# Substitutions in a helical minibinder against a Corynebacterium DUF4237 domain

The starting design is an 82-residue helical minibinder that lays its third helix across the target, a DUF4237 domain-containing protein from an unclassified Corynebacterium. Its second and fourth helices make contacts on either side.

Target sequence: MMKDLPEGKVLDRIGNLNGKFLGDAGDSFPMRSMHPDRPFEKYTKVVRTDKPLPDDIRVRFGEIAPAFEQPGGGTQYIFERITGIGKNGPEVELVSLQELIKLKIFRKVV

Starting binder: SRIMRKLMKLLDKINGKDSKVLKEYALEIKKQGNTLNALHHLEGAQDYTEESKNLSKKDKEEILEVLKEGQEEALEESRKKQ

Predicted complex (target, then binder):
Amino acid sequence: MMKDLPEGKVLDRIGNLNGKFLGDAGDSFPMRSMHPDRPFEKYTKVVRTDKPLPDDIRVRFGEIAPAFEQPGGGTQYIFERITGIGKNGPEVELVSLQELIKLKIFRKVV
Amino acid sequence: SRIMRKLMKLLDKINGKDSKVLKEYALEIKKQGNTLNALHHLEGAQDYTEESKNLSKKDKEEILEVLKEGQEEALEESRKKQ
């Protein structure tokens, strides 16, 4: 259960669909600790579907630390695909928002 | 880290606002002890670079290559702590 997000959870991304970091849709801009000069015209809101994560994909999330004189305190999410097992543990690659939508783990919100 | 110093040296050869912003990213990435937060800002720097209208194509390619090296280093460090 805590290894996945519940159906109906709403996340977003300020940035292009090839990016890998998602946030909570309700988090204010200062909570995201983004550089103030970073472009943020591209915005996508998504909702978690009822499709289980594939066995080789896992979600990681945590609190956003302060940065760029912003307070932080929001939540950041990444999805990792396990690509193999190395001597130091699982090897992973990050999964883009575009791929998460293609896999139907998320769908765009109107 | 060594990768962020490499980025700073590359940015020293580039004048303007975008170089200043990316130097701020490099410093912030160096300060982060948590891998998730470091990766967050590496992606932010990547996004900034890709969207820049003032950086040359060559400068973008060099910056993005160094940022990719940084992302790979951070992921490897995460594995070592597991």

Helix 3 runs from a largely hydrophobic patch around target Phe21 toward a basic one formed by target Arg13, Arg38 and Lys42. Helix 2 lies against target His35 and Phe68, while the end of helix 4 reaches target Arg60 and Pro90. All structures and binding outcomes here are computed predictions, not measurements.

Each trial modifies the parent sequence, meaning the best design so far, and is compared with it. Substitutions are always in the binder.

## Trial 1: Tyr25Leu, Glu43Gln, Arg79His

Tyr25 rests against target His35 and Phe68, and Arg79 against target Pro90 and Glu91. Glu43 forms a salt bridge with target Arg13 and hydrogen-bonds to the backbone of target Lys20 and Phe21.

Predicted binding is about the same, so the parent stays. Leu25 keeps the tyrosine's partners, and Gln43 loses the salt bridge but still bonds to the target Lys20 backbone. His79 finds hydrogen bonds to target Arg60 and Glu80, so gains and losses may cancel.

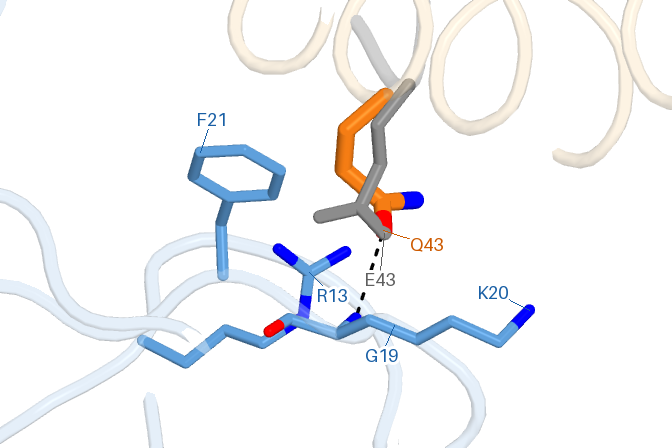
Glu43Gln near target Arg13, Gly19, Lys20 and Phe21, with the old side chain gray, the new one orange and target residues blue. Each close-up shows one of several predicted models, with close polar atoms joined by dashes; some don't hold up in repeat predictions, and the text doesn't count them.

## Trial 2: Glu24Met

Glu24, on helix 2, hydrogen-bonds to target His35.

The variant is predicted to bind worse and is dropped. Met24 touches target His35 and Phe68, but the hydrogen bond is gone, as is the salt bridge from binder Lys17 to target Asp37. Nonpolar contact apparently does not replace a polar partner for the histidine.

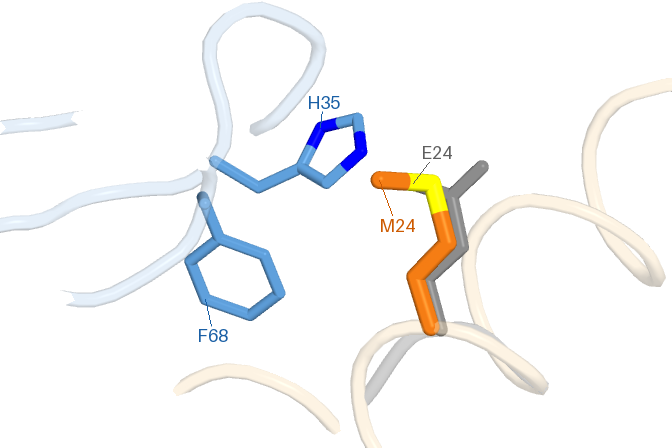
Glu24Met beside target His35 and Phe68.

## Trial 3: Glu43Gly

This removes the side chain that links target Arg13 with the loop from Gly19 to Phe21.

Predicted binding is weaker, and the parent is retained. Gly43 only grazes target Phe21, and binder Leu36 and His40 also lose contact with that ring. The side chain probably helps seat the helix, and glycine may also make the helix less stable.

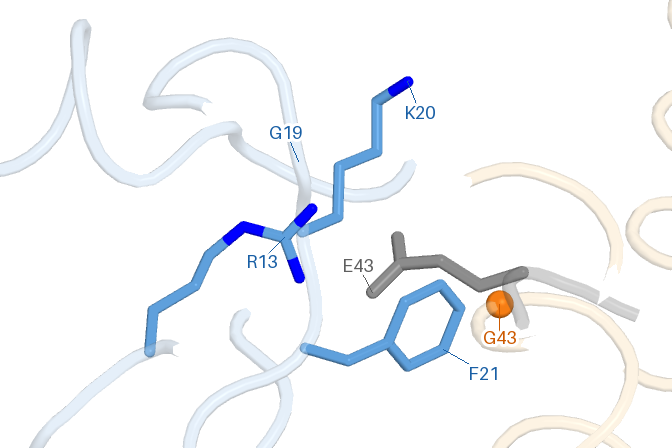
Glu43Gly with target Arg13, Gly19, Lys20 and Phe21.

## Trial 4: Leu39Phe, Asp47Ser, Arg79Glu

Leu39 leans on target Phe21, Asp47 forms salt bridges with target Arg13 and Arg38, and Arg79 lies against target Pro90 and Glu91.

Predicted binding is far weaker, so none is kept. Phe39 adds contact with target Leu94, but Ser47 hardly reaches either arginine. Glu79 pairs with target Arg58 and Arg60 while approaching the like-charged target Glu80. Losing the acid at 47 is a plausible cause, though it is not isolated.

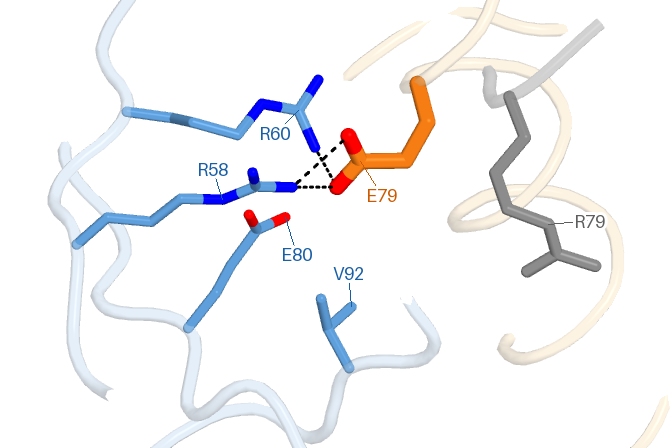
Arg79Glu among target Arg58, Arg60, Glu80 and Val92, with the old binder laid onto the new pose.

## Trial 5: His40Lys

His40 sits against target Phe21, Ile64 and Gln76, and hydrogen-bonds to that glutamine.

Predicted binding is stronger, and this variant becomes the parent sequence. Lys40 touches the same residues but now hydrogen-bonds to the backbone of target Arg32. Lysine likely suits the site because its hydrocarbon stem covers nonpolar surface while its amine reaches a carbonyl. Elsewhere, binder Leu75 gains contact with target Val92, and binder Arg79 pairs with target Glu80.

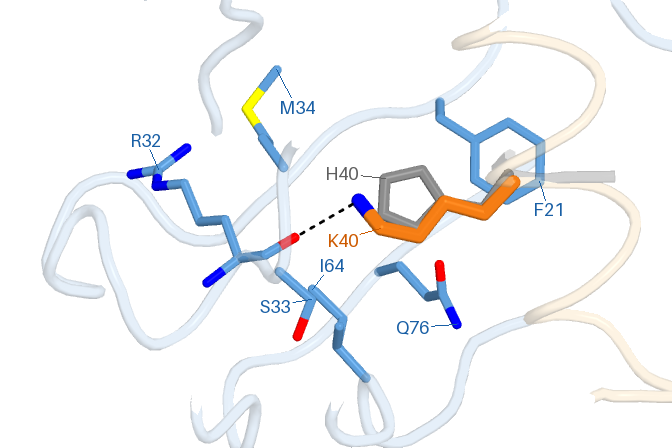
His40Lys with target Phe21, Arg32, Ile64 and Gln76.

## Trial 6: Glu28Leu, Tyr48Ile, Ser78Tyr

Glu28 contacts target Ala67 and Phe68, Tyr48 lies along target Arg38 and Pro39 and reaches Asp37, and Ser78 hydrogen-bonds to target Arg60.

This combination is predicted to bind worse and is set aside. Leu28 loses target Ala67, Ile48 loses target Asp37, and Tyr78 trades target Arg60 for Glu80 and Val92. Binder Asn37 also loses its bond to the target Ala65 backbone, so the cost may be spread over several sites.

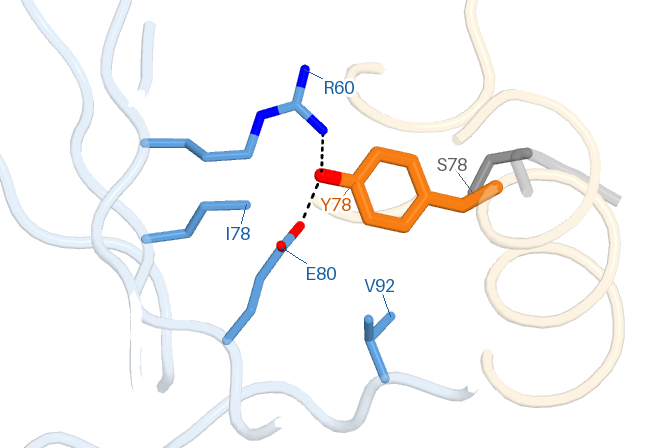
Ser78Tyr near target Arg60, Glu80 and Val92, with the old binder overlaid on the new pose.

## Trial 7: Leu39His, Glu43His, Arg79Trp

Leu39 and Glu43 both touch target Phe21, with Glu43 also bonding to the loop backbone and target Arg13. Arg79 now pairs with target Glu80 and bonds to the target Pro90 backbone.

Predicted binding weakens, leaving the parent in place. Both histidines rest against target Phe21 and Leu94, and Trp79 spreads over target Arg58, Ile82, Pro90 and Val92. The rings add surface contact, which seemingly fails to repay the lost salt bridges and hydrogen bonds.

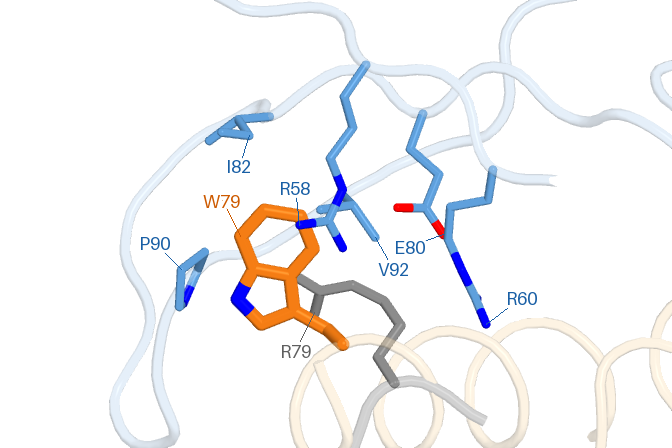
Arg79Trp among target Arg58, Glu80, Ile82, Pro90 and Val92.

## Trial 8: Glu43Gln, Asp47Glu, Leu75Gln

Glu43 and Asp47 share target Arg13, and Asp47 also pairs with target Arg38. Leu75 covers target Val92 and Leu94.

The result is weaker predicted binding, and nothing carries forward. Glu47 keeps its salt bridges and adds hydrogen bonds to target Asn16. Gln43, however, loses target Arg13 and the backbone bonds, including the one it kept in trial 1, and Gln75 makes only glancing contact. Those losses are the likelier causes.

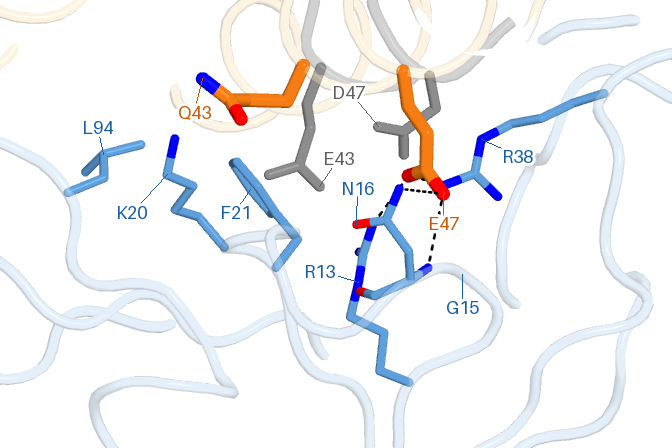
Glu43Gln and Asp47Glu with target Arg13, Asn16, Lys20, Phe21 and Arg38.

## Trial 9: Asn37Met, His41Trp, Asp47Tyr

Asn37 hydrogen-bonds to target Gln76 and the backbone of target Glu63 and Ala65. His41 meets target Ala67 and Phe68, and Asp47 bridges target Arg13 and Arg38.

The variant is predicted to bind worse and is discarded. Met37 touches target Ile64 and Ala65, Trp41 adds target Ser33, and Tyr47 lies against target Gly15, Asn16, Arg38 and Pro39. The polar bonds at 37 and 47 vanish, as does the backbone bond from binder Lys40. Bulk again seems a poor exchange for them.

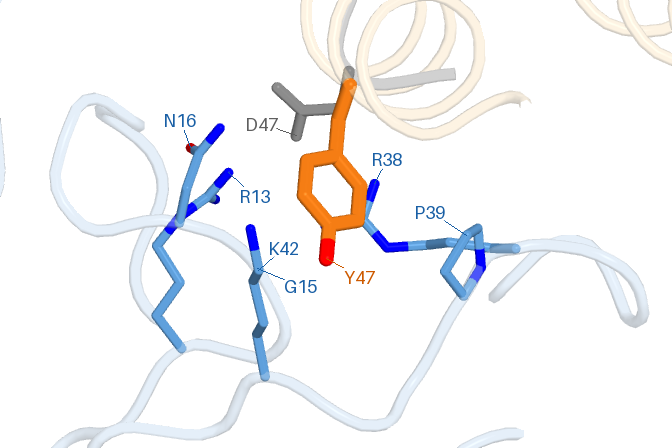
Asp47Tyr near target Arg13, Asn16, Arg38 and Pro39.

## Trial 10: Val21Ile, Leu75Ile, Arg79Lys

Binder Val21 touches target His35, and Leu75 covers target Val92 and Leu94. Arg79 engages target Glu80, Pro90 and Val92.

Predicted binding is weaker, so the parent stands. Ile21 adds target Asp37, but Ile75 scarcely meets its partners and Lys79 keeps only the bond to the target Pro90 backbone. Even conservative swaps change shape and reach, which may loosen helix 4.

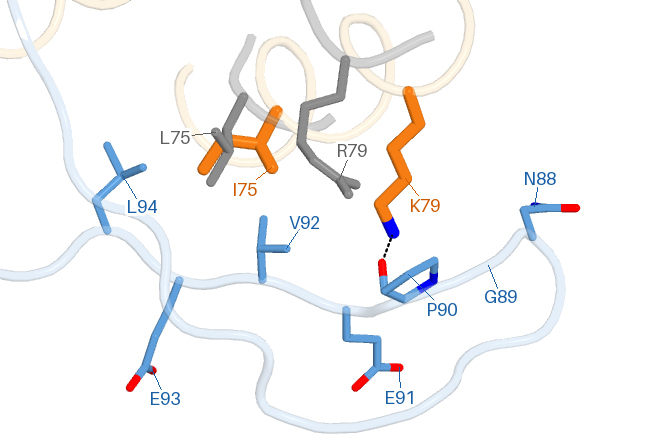
Arg79Lys and Leu75Ile along target Pro90, Val92 and Leu94.

## Trial 11: Leu39Glu, Lys40Leu, Glu43Ser

All three original residues contact target Phe21. Lys40 also bonds to the target Arg32 backbone, and Glu43 to target Arg13 and the loop backbone.

This design is predicted to bind far worse and is not kept. Glu39 gains a salt bridge to target Arg60 but places a charge beside target Phe21. Leu40 preserves the nonpolar contacts without the hydrogen bond, and Ser43 touches only that phenylalanine. Removing neighboring polar anchors together probably contributes to the large drop.

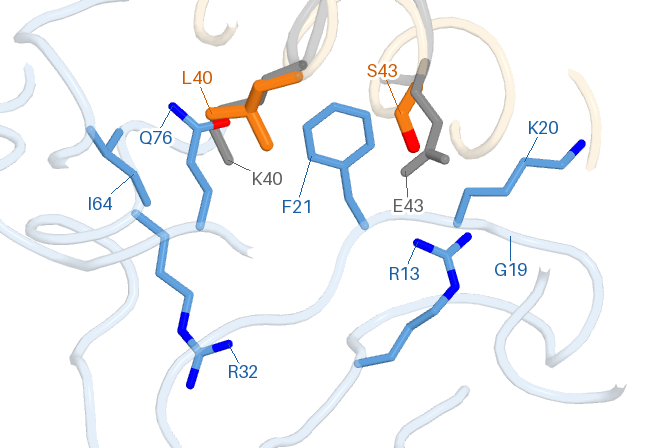
Lys40Leu and Glu43Ser with target Arg13, Phe21, Arg32, Ile64 and Gln76.

## Trial 12: Asn37Asp, Leu39Arg, Asp47His

Asn37 bonds to target Glu63, Ala65 and Gln76, Leu39 rests on target Phe21, and Asp47 pairs with target Arg13 and Arg38.

Predicted binding is much weaker, and the parent is unchanged. Asp37 keeps most of the asparagine's contacts. Arg39 pairs with target Glu80 but crowds the positive target Arg60, while His47 bonds to the target Pro39 backbone and forms no salt bridge. Poorer charge matching at 39 and 47 is a reasonable explanation.

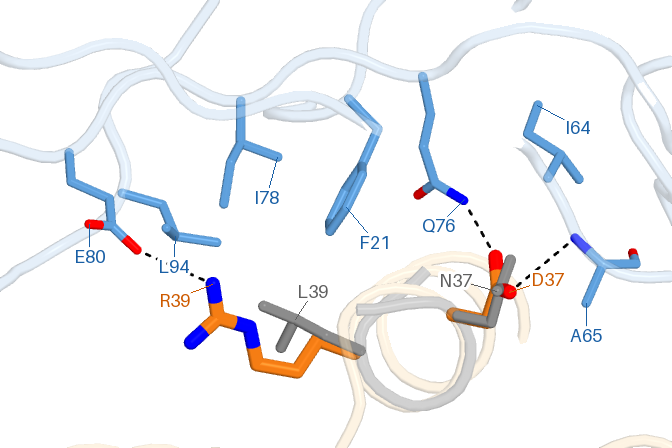
Asn37Asp and Leu39Arg near target Phe21, Ala65, Gln76 and Glu80.

## Trial 13: Leu36Met

Leu36 nestles among target Phe21, Phe61, Gln76 and Ile78.

Predicted binding is essentially unchanged, so the parent keeps leucine. Met36 holds the same partners and adds target Arg60, while binder Ser78 loses its hydrogen bond to that arginine. The site appears to accept either hydrophobic side chain.

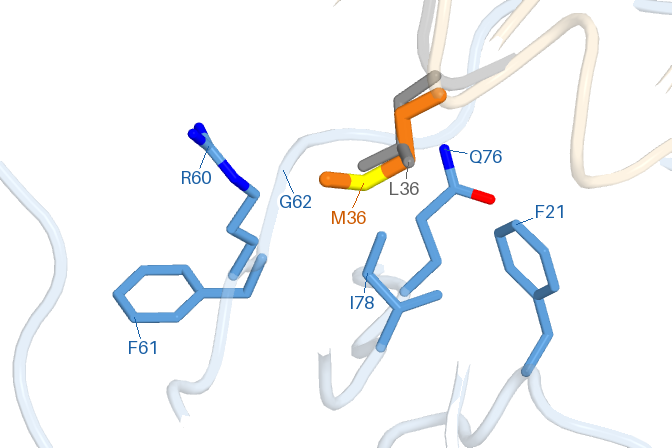
Leu36Met among target Phe21, Arg60, Phe61, Gln76 and Ile78.

## Trial 14: Asp47Glu

Asp47, the partner of target Arg13 and Arg38, is lengthened by one carbon.

The variant is predicted to bind about as well as the parent and is not adopted. Glu47 retains the salt bridges and adds hydrogen bonds to target Asn16, with no evident benefit. Charge seems to matter more than length here, which points to Glu43Gln or Leu75Gln as the problem in trial 8.

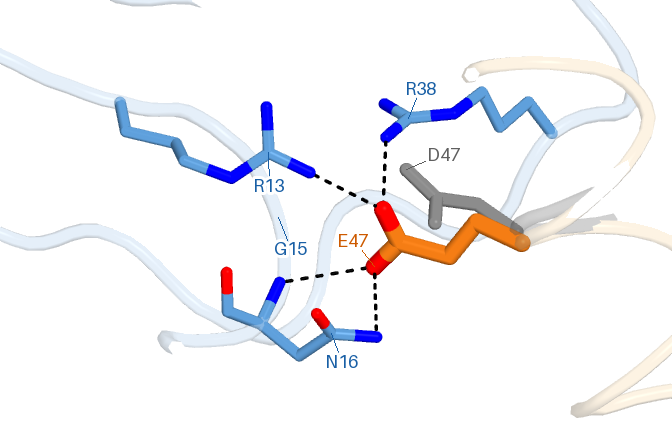
Asp47Glu with target Arg13, Gly15, Asn16 and Arg38.

## Trial 15: Asp47Ser, Glu51Ser, Leu75Ala

Asp47 holds target Arg13 and Arg38, Glu51 by now only brushes target Asn16 and Pro39, and Leu75 covers target Val92 and Leu94.

Predicted binding is weaker, and all three are dropped. None of the small replacements makes appreciable contact. Binder Glu43 picks up target Arg38, apparently too little to offset the losses at 47 and 75.

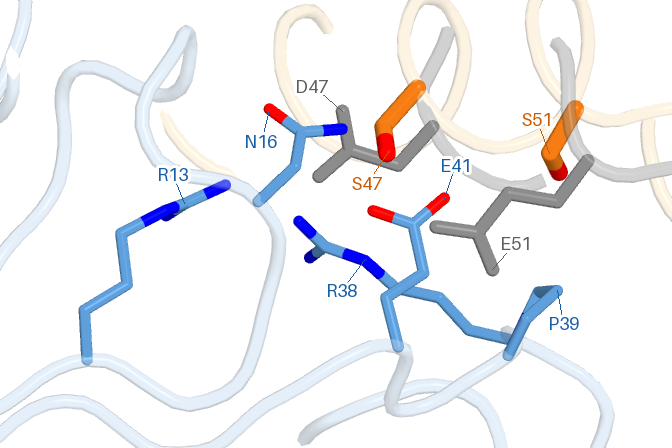
Asp47Ser and Glu51Ser near target Arg13, Asn16, Arg38 and Pro39.

## Trial 16: Leu36Met, Glu43Asp, Glu51Asp

Leu36 sits among target Phe21, Phe61, Gln76 and Ile78. Glu43 ties target Arg13 to the loop backbone, and Glu51 lightly touches target Asn16 and Pro39.

This design is predicted to bind better and becomes the parent sequence. Met36 again adds target Arg60. Asp43 keeps the salt bridge and the bond to the target Lys20 backbone. Asp51 pairs with target Lys42 and hydrogen-bonds to target Asn16, as binder Asp47 now also does.

Because Leu36Met alone was neutral, the shorter acids probably help by fitting this polar patch more closely. Their separate contributions, and any cooperation with the methionine, remain unresolved.

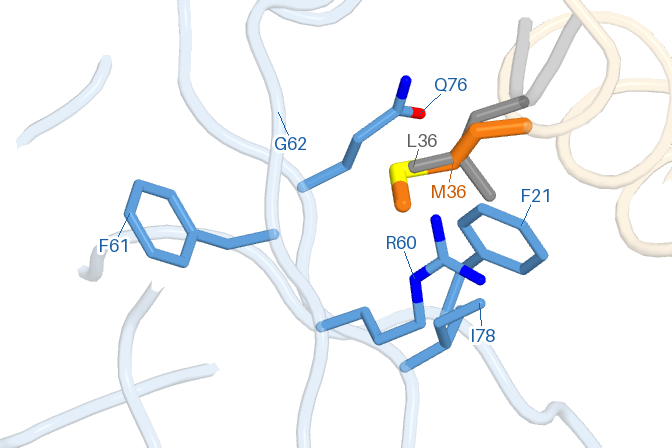
Leu36Met surrounded by target Phe21, Arg60, Phe61, Gln76 and Ile78.

## Trial 17: Gln71Glu

Gln71, on helix 4, makes only faint contact with target Lys20 and Leu94.

Predicted binding holds level, so the parent is retained. Glu71 forms a salt bridge with target Lys20 and touches target Leu94, but binder Lys68 now sits close to that same lysine. The repulsion may offset the new pair.

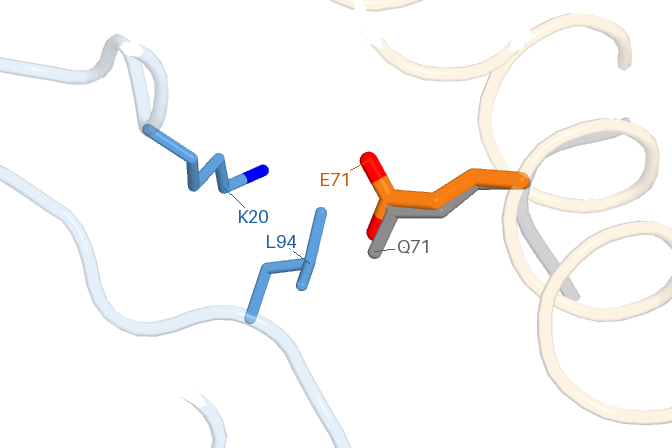
Gln71Glu beside target Lys20 and Leu94.

## The final design

The best design comes from trial 16 and carries Leu36Met, His40Lys, Glu43Asp and Glu51Asp. It is predicted to bind better than the starting design, with a confidently modelled interface.

Final binder: SRIMRKLMKLLDKINGKDSKVLKEYALEIKKQGNTMNALKHLDGAQDYTEDSKNLSKKDKEEILEVLKEGQEEALEESRKKQ

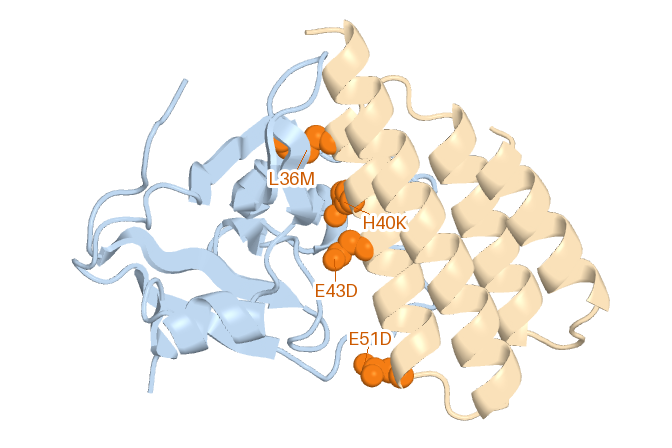
The final complex, with the target pale blue, the binder pale orange and side chains that differ from the start shown as orange spheres.

## What this target wants from a binder

The predictions favor an interface carried by helix 3, with hydrophobic residues around target Phe21: leucine or methionine at binder position 36, and leucine at 39. Lysine at 40 is the clearest single gain, combining nonpolar contact with a bond to the target Arg32 backbone. Asn37 supplies neighboring hydrogen bonds.

Further along, they favor acids at binder positions 43, 47 and 51, facing target Arg13, Arg38, Lys42 and Asn16. The best design has aspartate at all three, although glutamate serves equally at 47. On the flanks, binder Glu24 is worth keeping for target His35, and probably Leu75 for target Val92 and Leu94.

The predictions argue against glycine at 43, a neutral residue at 47, a charge at 39, and trading polar bonds for hydrophobic bulk. The cautions at 39 and 47 rest on combined substitutions, so they are less certain. Extra contacts at the edge of the interface do not by themselves ensure stronger predicted binding.